Student: The target is a heme-binding protein from Actinomycetes, possibly a single domain of it: MTALSQALAIVEHVRTSAEESGLRVSCSVVDAQGHEIVTMRMDRATWFTPGIARVKAQTAAALKRDTSALGALREAFPDLLDQVGEQLSFTPTTLSGGVIHASGVAVGVSGAHPDQDVSLAKGAIAHVLDG

The starting design is an 83-residue minibinder: SSLAEKVKEAAEEIVKAGVPADDVIQGKGPLSRKLLSVFRKLKAQDKEAAEQAIKDIYEKLKAEKAPLEGLEIVTILYFELKQ

The predicted pose of the binder on its target:
Amino acid sequence: MTALSQALAIVEHVRTSAEESGLRVSCSVVDAQGHEIVTMRMDRATWFTPGIARVKAQTAAALKRDTSALGALREAFPDLLDQVGEQLSFTPTTLSGGVIHASGVAVGVSGAHPDQDVSLAKGAIAHVLDG
Amino acid sequence: SSLAEKVKEAAEEIVKAGVPADDVIQGKGPLSRKLLSVFRKLKAQDKEAAEQAIKDIYEKLKAEKAPLEGLEIVTILYFELKQ
Repeated sequence: MTALSQALAIVEHVRTSAEESGLRVSCSVVDAQGHEIVTMRMDRATWFTPGIARVKAQTAAALKRDTSALGALREAFPDLLDQVGEQLSFTPTTLSGGVIHASGVAVGVSGAHPDQDVSLAKGAIAHVLDG
Repeated sequence: SSLAEKVKEAAEEIVKAGVPADDVIQGKGPLSRKLLSVFRKLKAQDKEAAEQAIKDIYEKLKAEKAPLEGLEIVTILYFELKQ
């Protein structure tokens, strides 16, 4: 399966899972180097959710950690993520919903509650990359 | 010198040698293994001293305007501390 085919399968899994739960989200998939592969916005997902999903995925790839883990990092080192961001084309986020896989593929979801965003990303990763 | 000084020295060697962050995370190569080994020993001995060593490393890297790869050492050690 190609990198693009995997990314398309990931966003499709997020789309169908979100529809089953009555959610409207956006999902972005990036490779281990942070290159965007695909970003999907569900119909009626709020206009800013694709951009937030993108930043969540890129942050997870750059820091090699789920974004949910980065709040504590920011508390310990208040300006570290800003220092990192000065060397990137985006400002890293500590918002939950960016999930890294052992392959280096990262998935960002935005538009639902933080736990739901994470669950959608992890569910798609498990189905497509681990399954 | 103390374990804290050995951690700081090992981190400097990593940055000067340009060891990729992925190699450090995976423990690939002698410099990566040295850093993780001395850091884990420091953590086991005195977690507060381990945390302070990370802060000292970060302040030095920040003062030196280290590239992103160097700053990633701080995040790696922080998550190692929290395991």

Where do they meet?

Tutor: Along a mostly helical stretch of the target, where hydrophobic Leu63, Leu73, Phe77, Leu80 and Val84 lie among polar Lys64, Asp79, Gln83 and Gln87. The binder covers it mainly with helices 4 and 5. All structures and binding effects here are computed, so experiments might show something different.

Student: Binder Ser32, in helix 3, has no lasting target contact. Would Ser32Val hurt binding?

Tutor: No, it's actually predicted to help, and becomes the running best. Valine makes no lasting contact either, but elsewhere binder Tyr58 trades a hydrogen bond with target Asp79 for one with Gln83, and helix 2 gains packing. The contacts offer no direct explanation.

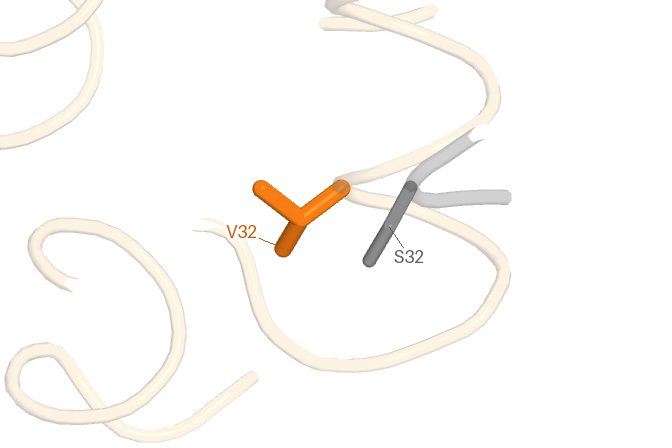
Ser32Val, with the old side chain gray and the new orange; target residues, otherwise blue, are too distant to appear. Throughout, dashed lines are the polar contacts of just the one model drawn; the discussion ignores those that don't recur across predictions.

Student: Binder Glu48, in helix 4, also sits off the interface. Does Glu48Lys give the target a stronger partner?

Tutor: No, an equivalent one is predicted, so glutamate stays. Lysine doesn't engage the target either, probably why reversing the charge matters little.

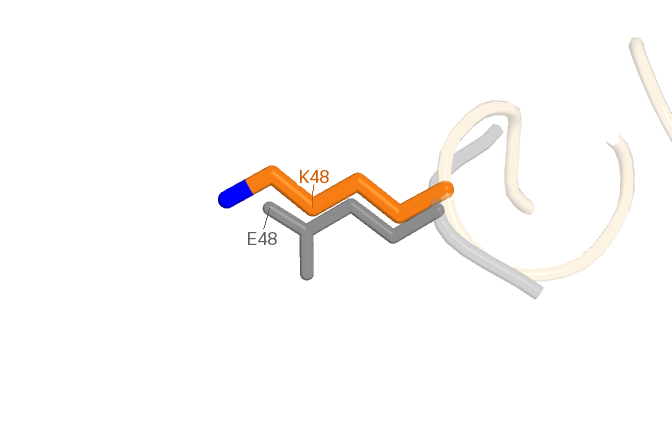
Glu48Lys, with no target residue near enough to draw.

Student: Binder Ile54, in helix 4, rests against target Phe77. How does Ile54Tyr rank against the running best?

Tutor: The running best is predicted to bind more strongly. Tyrosine still meets Phe77, but its bigger ring may fit the space less well.

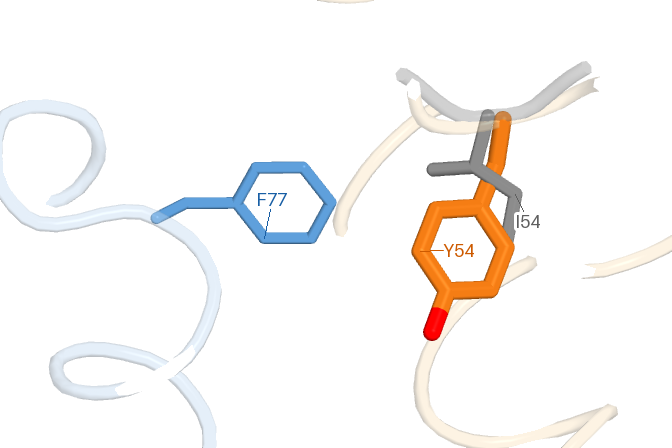
Ile54Tyr beside target Phe77.

Student: The backbone of binder Ala66, in a loop, hydrogen-bonds to target Gln87. Does Ala66Leu bring about stronger binding?

Tutor: No, predicted binding weakens. Leucine only grazes Gln87 and the hydrogen bond disappears, perhaps because the added bulk shifts the loop.

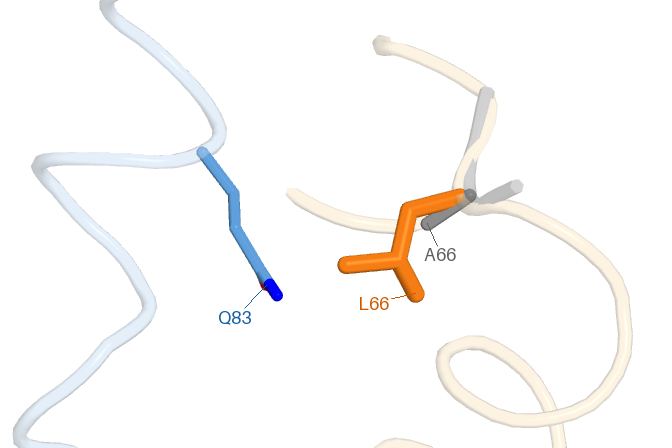
Ala66Leu beside target Gln83.

Student: Binder Phe79, in helix 5, contacts target Arg65, Ala69, Leu70 and Leu73. Does Phe79Tyr leave affinity intact?

Tutor: No, computed affinity drops. Tyrosine hydrogen-bonds to the backbone of target Ala69 but loses Leu70. The new bond may not repay the lost packing and the cost of stripping water from a hydroxyl.

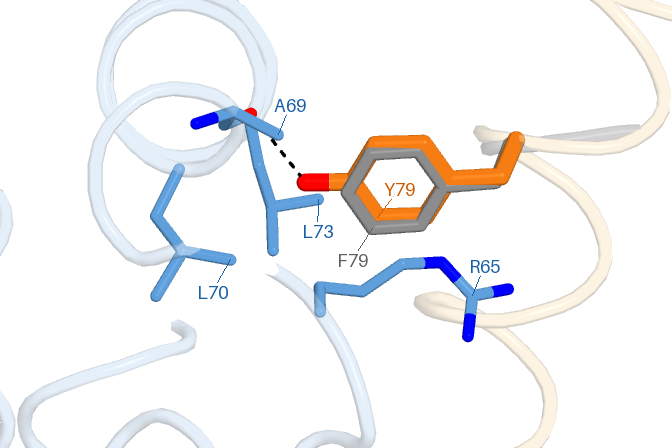
Phe79Tyr among target Arg65, Ala69, Leu70 and Leu73.

Student: Binder Leu68, in helix 5, lies against target Val84 and Gln87, its backbone hydrogen-bonded to the latter. Leu68Tyr: keep or toss?

Tutor: Toss; modelled binding worsens. Tyrosine retains those contacts and adds target Leu88, so contacts alone don't explain the loss. Leucine's shape may simply fit better.

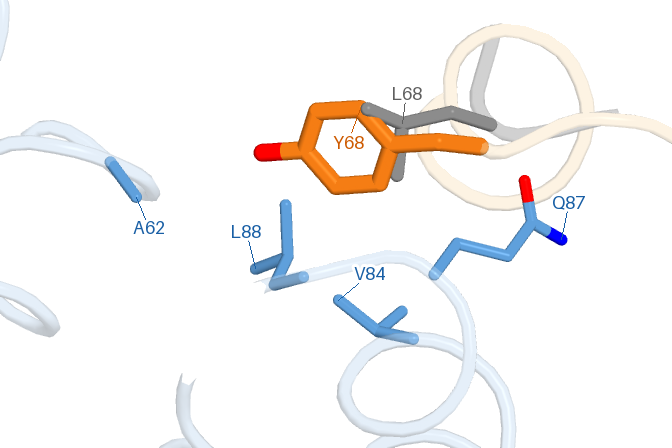
Leu68Tyr with target Ala62, Val84, Gln87 and Leu88.

Student: Back to binder Ile54, against target Phe77. Would Ile54Trp hurt how the binder sticks?

Tutor: Yes, it's predicted to hurt badly. Tryptophan still touches Phe77, but binder Tyr78 loses both its contact with that ring and its hydrogen bond to target Ala72's backbone. Together with the tyrosine mutant, this suggests crowding that grows with side-chain size.

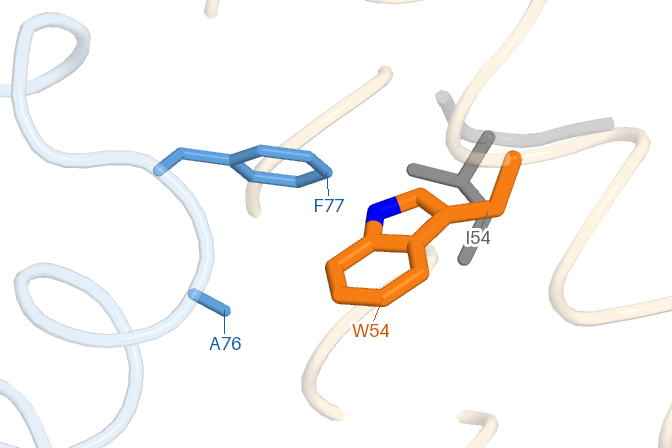
Ile54Trp beside target Ala76 and Phe77.

Student: Binder Leu71, in helix 5, nestles against target Leu80, Gln83 and Val84. Does Leu71Ile make a stronger partner?

Tutor: No, a far weaker one in the prediction. Isoleucine loses Val84, and binder Tyr58 and Tyr78 lose hydrogen bonds to target Gln83 and Ala72, respectively. Although the size is unchanged, branching nearer the backbone probably spoils the fit.

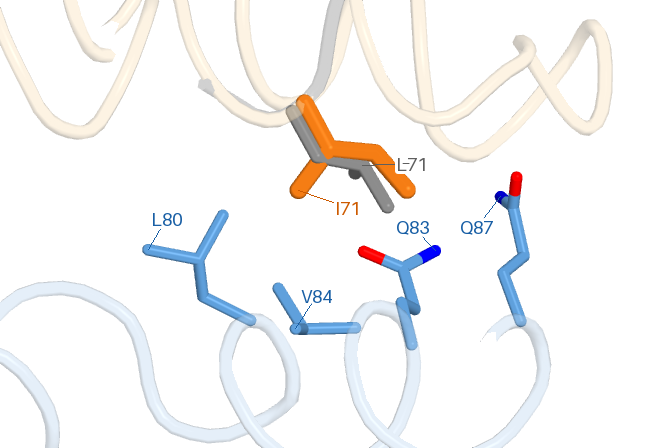
Leu71Ile with target Leu80, Gln83, Val84 and Gln87.

Student: Binder Tyr58, in helix 4, touches target Phe77, Leu80 and Gln83, hydrogen-bonding to Gln83 and Leu80's backbone. Which binds more strongly, Tyr58Ile or the running best?

Tutor: The running best, by a wide predicted margin. Isoleucine keeps only the Phe77 contact. It likely lacks the reach to span this patch, and it has no hydroxyl for hydrogen bonding.

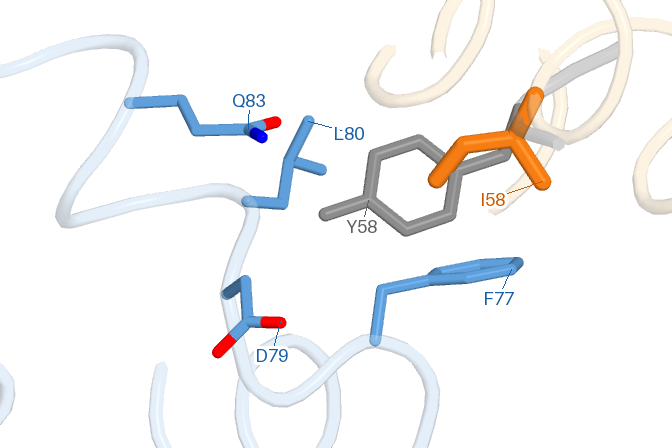
Tyr58Ile with target Phe77, Asp79, Leu80 and Gln83.

Student: Returning to binder Leu68, on target Val84 and Gln87, does Leu68Ile strengthen binding?

Tutor: No, binding is expected to weaken. Isoleucine keeps those contacts and adds target Leu88, while binder Tyr78 loses its bond to target Ala72. Both replacements at 68 reach Leu88 yet fare worse, suggesting that fit outweighs an extra contact.

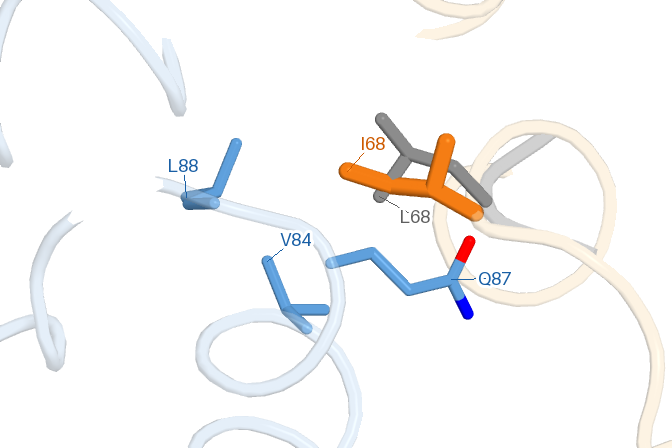
Leu68Ile with target Val84, Gln87 and Leu88.

Student: Binder Ile25, in helix 2, leans on target Leu63. Is affinity intact with Ile25Ala?

Tutor: Yes, predicted affinity holds, though without a gain isoleucine stays. Alanine touches target Lys64 instead, so a large side chain seems dispensable here.

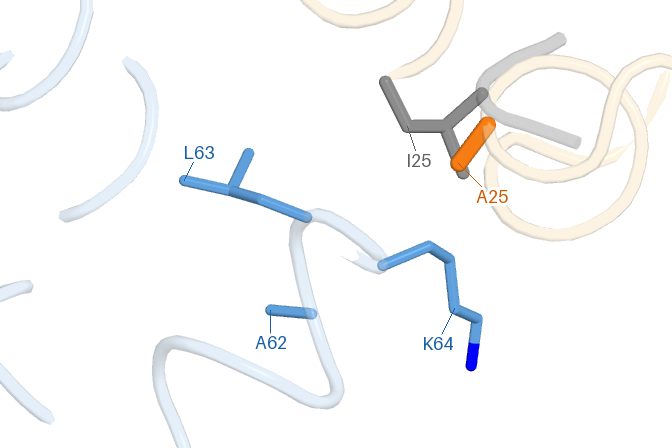
Ile25Ala near target Ala62, Leu63 and Lys64.

Student: Binder Pro67, in the loop, just brushes target Gln87. Keep or toss Pro67Ser?

Tutor: Either; computed binding is about the same, and proline remains. Serine's contact is just as faint, and the loop apparently manages without proline's rigidity.

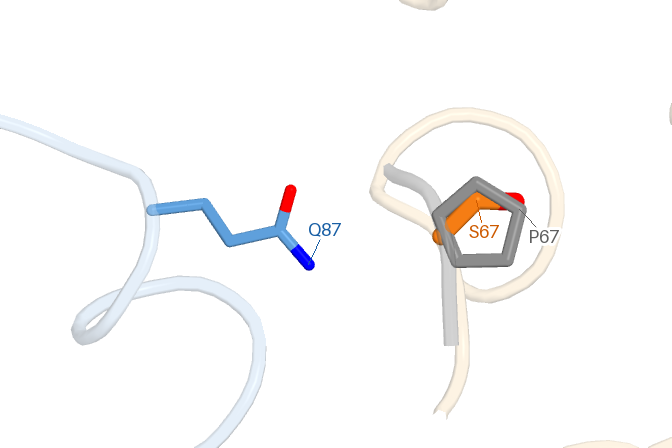
Pro67Ser near target Gln87.

Student: Binder Val74, in helix 5, sits against target Phe77. Would Val74Ala hurt?

Tutor: Yes, a large loss is predicted. Alanine no longer reaches Phe77 and only skims target Leu80, while binder Tyr58 loses its bond to target Gln83. Removing valine's methyl groups probably leaves a cavity in the hydrophobic center.

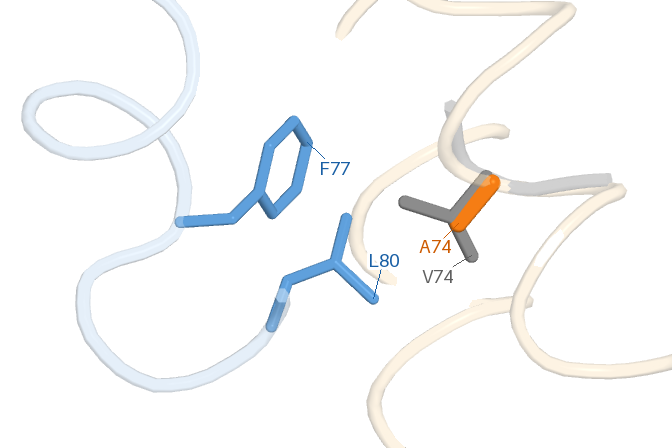
Val74Ala with target Phe77 and Leu80.

Student: Binder Glu72, in helix 5, has only glancing contact with target Ala62, Leu63 and Val84. Does Glu72Met give the target a stronger partner?

Tutor: Yes, a stronger one is predicted, and this mutant becomes the running best. Methionine settles against target Leu63. A flexible nonpolar chain likely suits these neighbors better than a carboxylate, which prefers water.

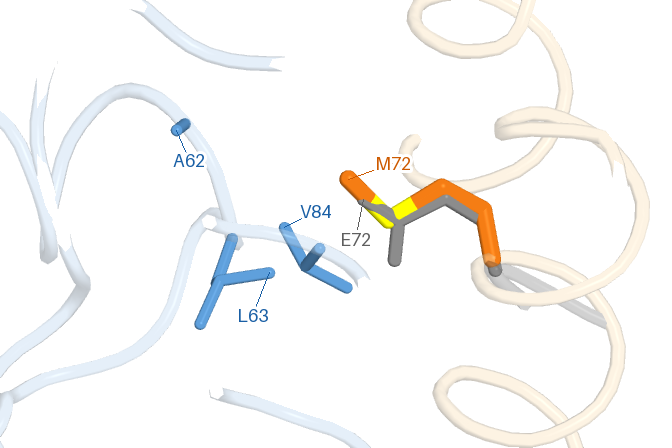
Glu72Met with target Ala62, Leu63 and Val84.

Student: Binder Glu48 still has no lasting target contact. How does Glu48Lys rank against this new running best?

Tutor: They look equivalent in the prediction, so glutamate stays again. Lysine presumably remains too far from the target to matter.

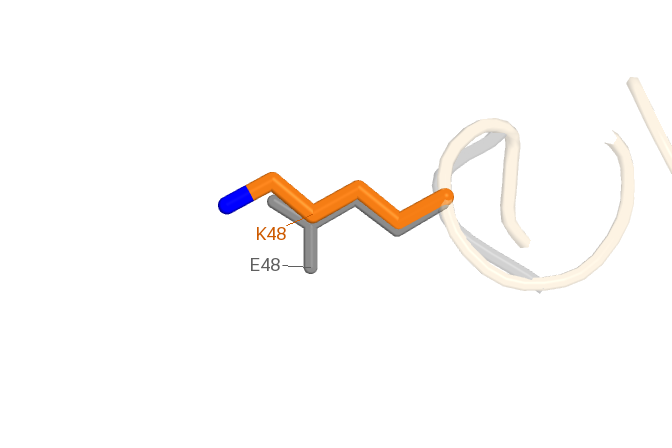
Glu48Lys, again with no target residue close enough to show.

Student: Binder Thr75, in helix 5, now only grazes target Leu73 and Leu80. Does Thr75Ile bring about stronger binding?

Tutor: Yes, modelled binding strengthens, making this the running best. Isoleucine presses against both leucines, probably because it replaces a hydroxyl with hydrocarbon that fills the gap. Binder Val74 also gains target Leu80, and binder Tyr78 hydrogen-bonds to target Leu73's backbone, though binder Phe79 loses touch with that leucine.

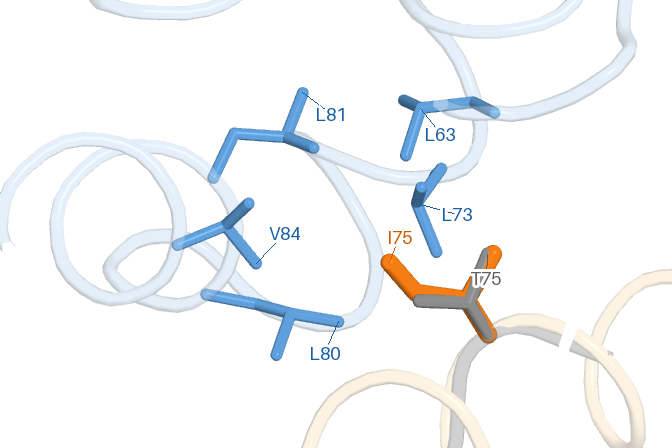
Thr75Ile among target Leu63, Leu73, Leu80, Leu81 and Val84.

Student: Binder Tyr78, in helix 5, covers target Ala72, Leu73, Ala76 and Phe77, hydrogen-bonding to the backbones of Ala72 and Leu73. Does Tyr78Phe leave affinity intact?

Tutor: Yes, it's predicted to be intact; tyrosine stays. Phenylalanine keeps the packing without the hydrogen bonds, suggesting the ring does most of the work. However, binder Tyr58 and Lys62 gain polar contacts with target Asp79, which might compensate.

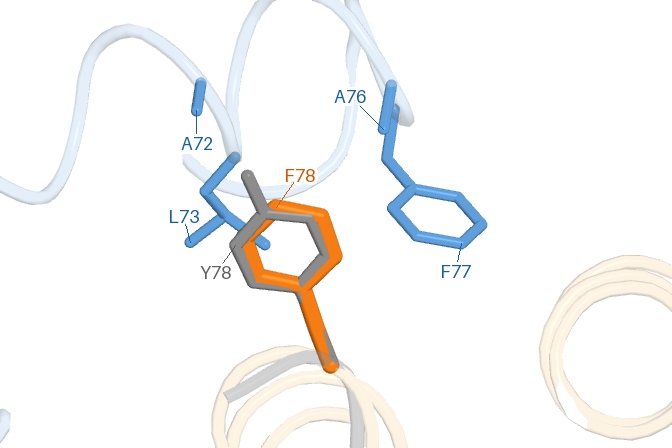
Tyr78Phe with target Ala72, Leu73, Ala76 and Phe77.

Student: Binder Val74 now touches target Phe77 and Leu80. Val74Ile: keep or toss?

Tutor: Either; predicted binding hardly changes, so valine stays. Isoleucine meets the same residues, suggesting that valine already fills the space adequately.

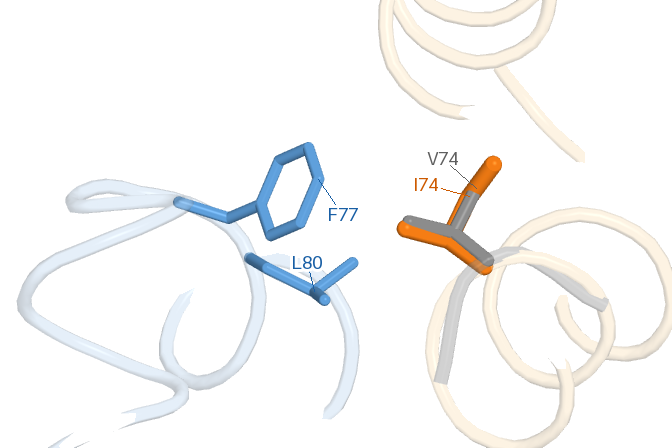
Val74Ile with target Phe77 and Leu80.

Student: Which design is best overall?

Tutor: The one combining Ser32Val, Glu72Met and Thr75Ile, predicted to bind far better than the start, with a confidently modelled interface: SSLAEKVKEAAEEIVKAGVPADDVIQGKGPLVRKLLSVFRKLKAQDKEAAEQAIKDIYEKLKAEKAPLEGLMIVIILYFELKQ

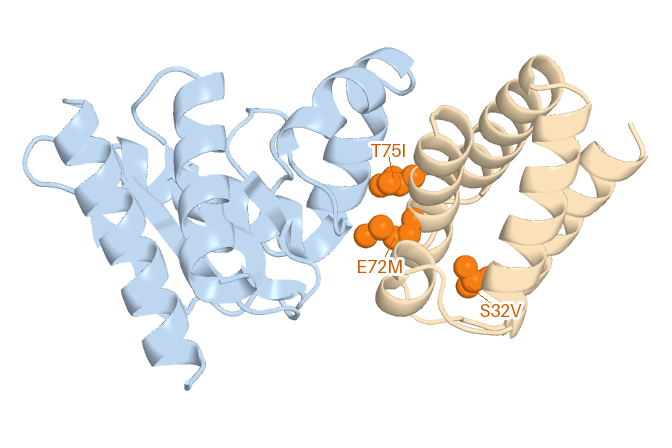
The final complex, with the target pale blue, the binder pale orange and the substituted side chains as orange spheres.

Student: So what does this target want from a binder?

Tutor: The predictions favor a closely fitted hydrophobic face over target Leu63, Leu73, Phe77, Leu80 and Val84. On the binder, that means isoleucine at 54 and 75, leucine at 68 and 71, methionine at 72, and valine or isoleucine at 74. Rings complete the face: tyrosine at 58, phenylalanine at 79, and either at 78. Alanine at 66 preserves a backbone hydrogen bond to target Gln87, and valine at 32 is favored for unclear reasons.

They argue against bulky rings at binder position 54, shrinking 58 or 74, leucine at 66, tyrosine at 68 or 79, and isoleucine at 68 or 71. The best-explained predicted gains come where a polar residue sitting loosely against nonpolar target surface gives way to a hydrophobic one that fits.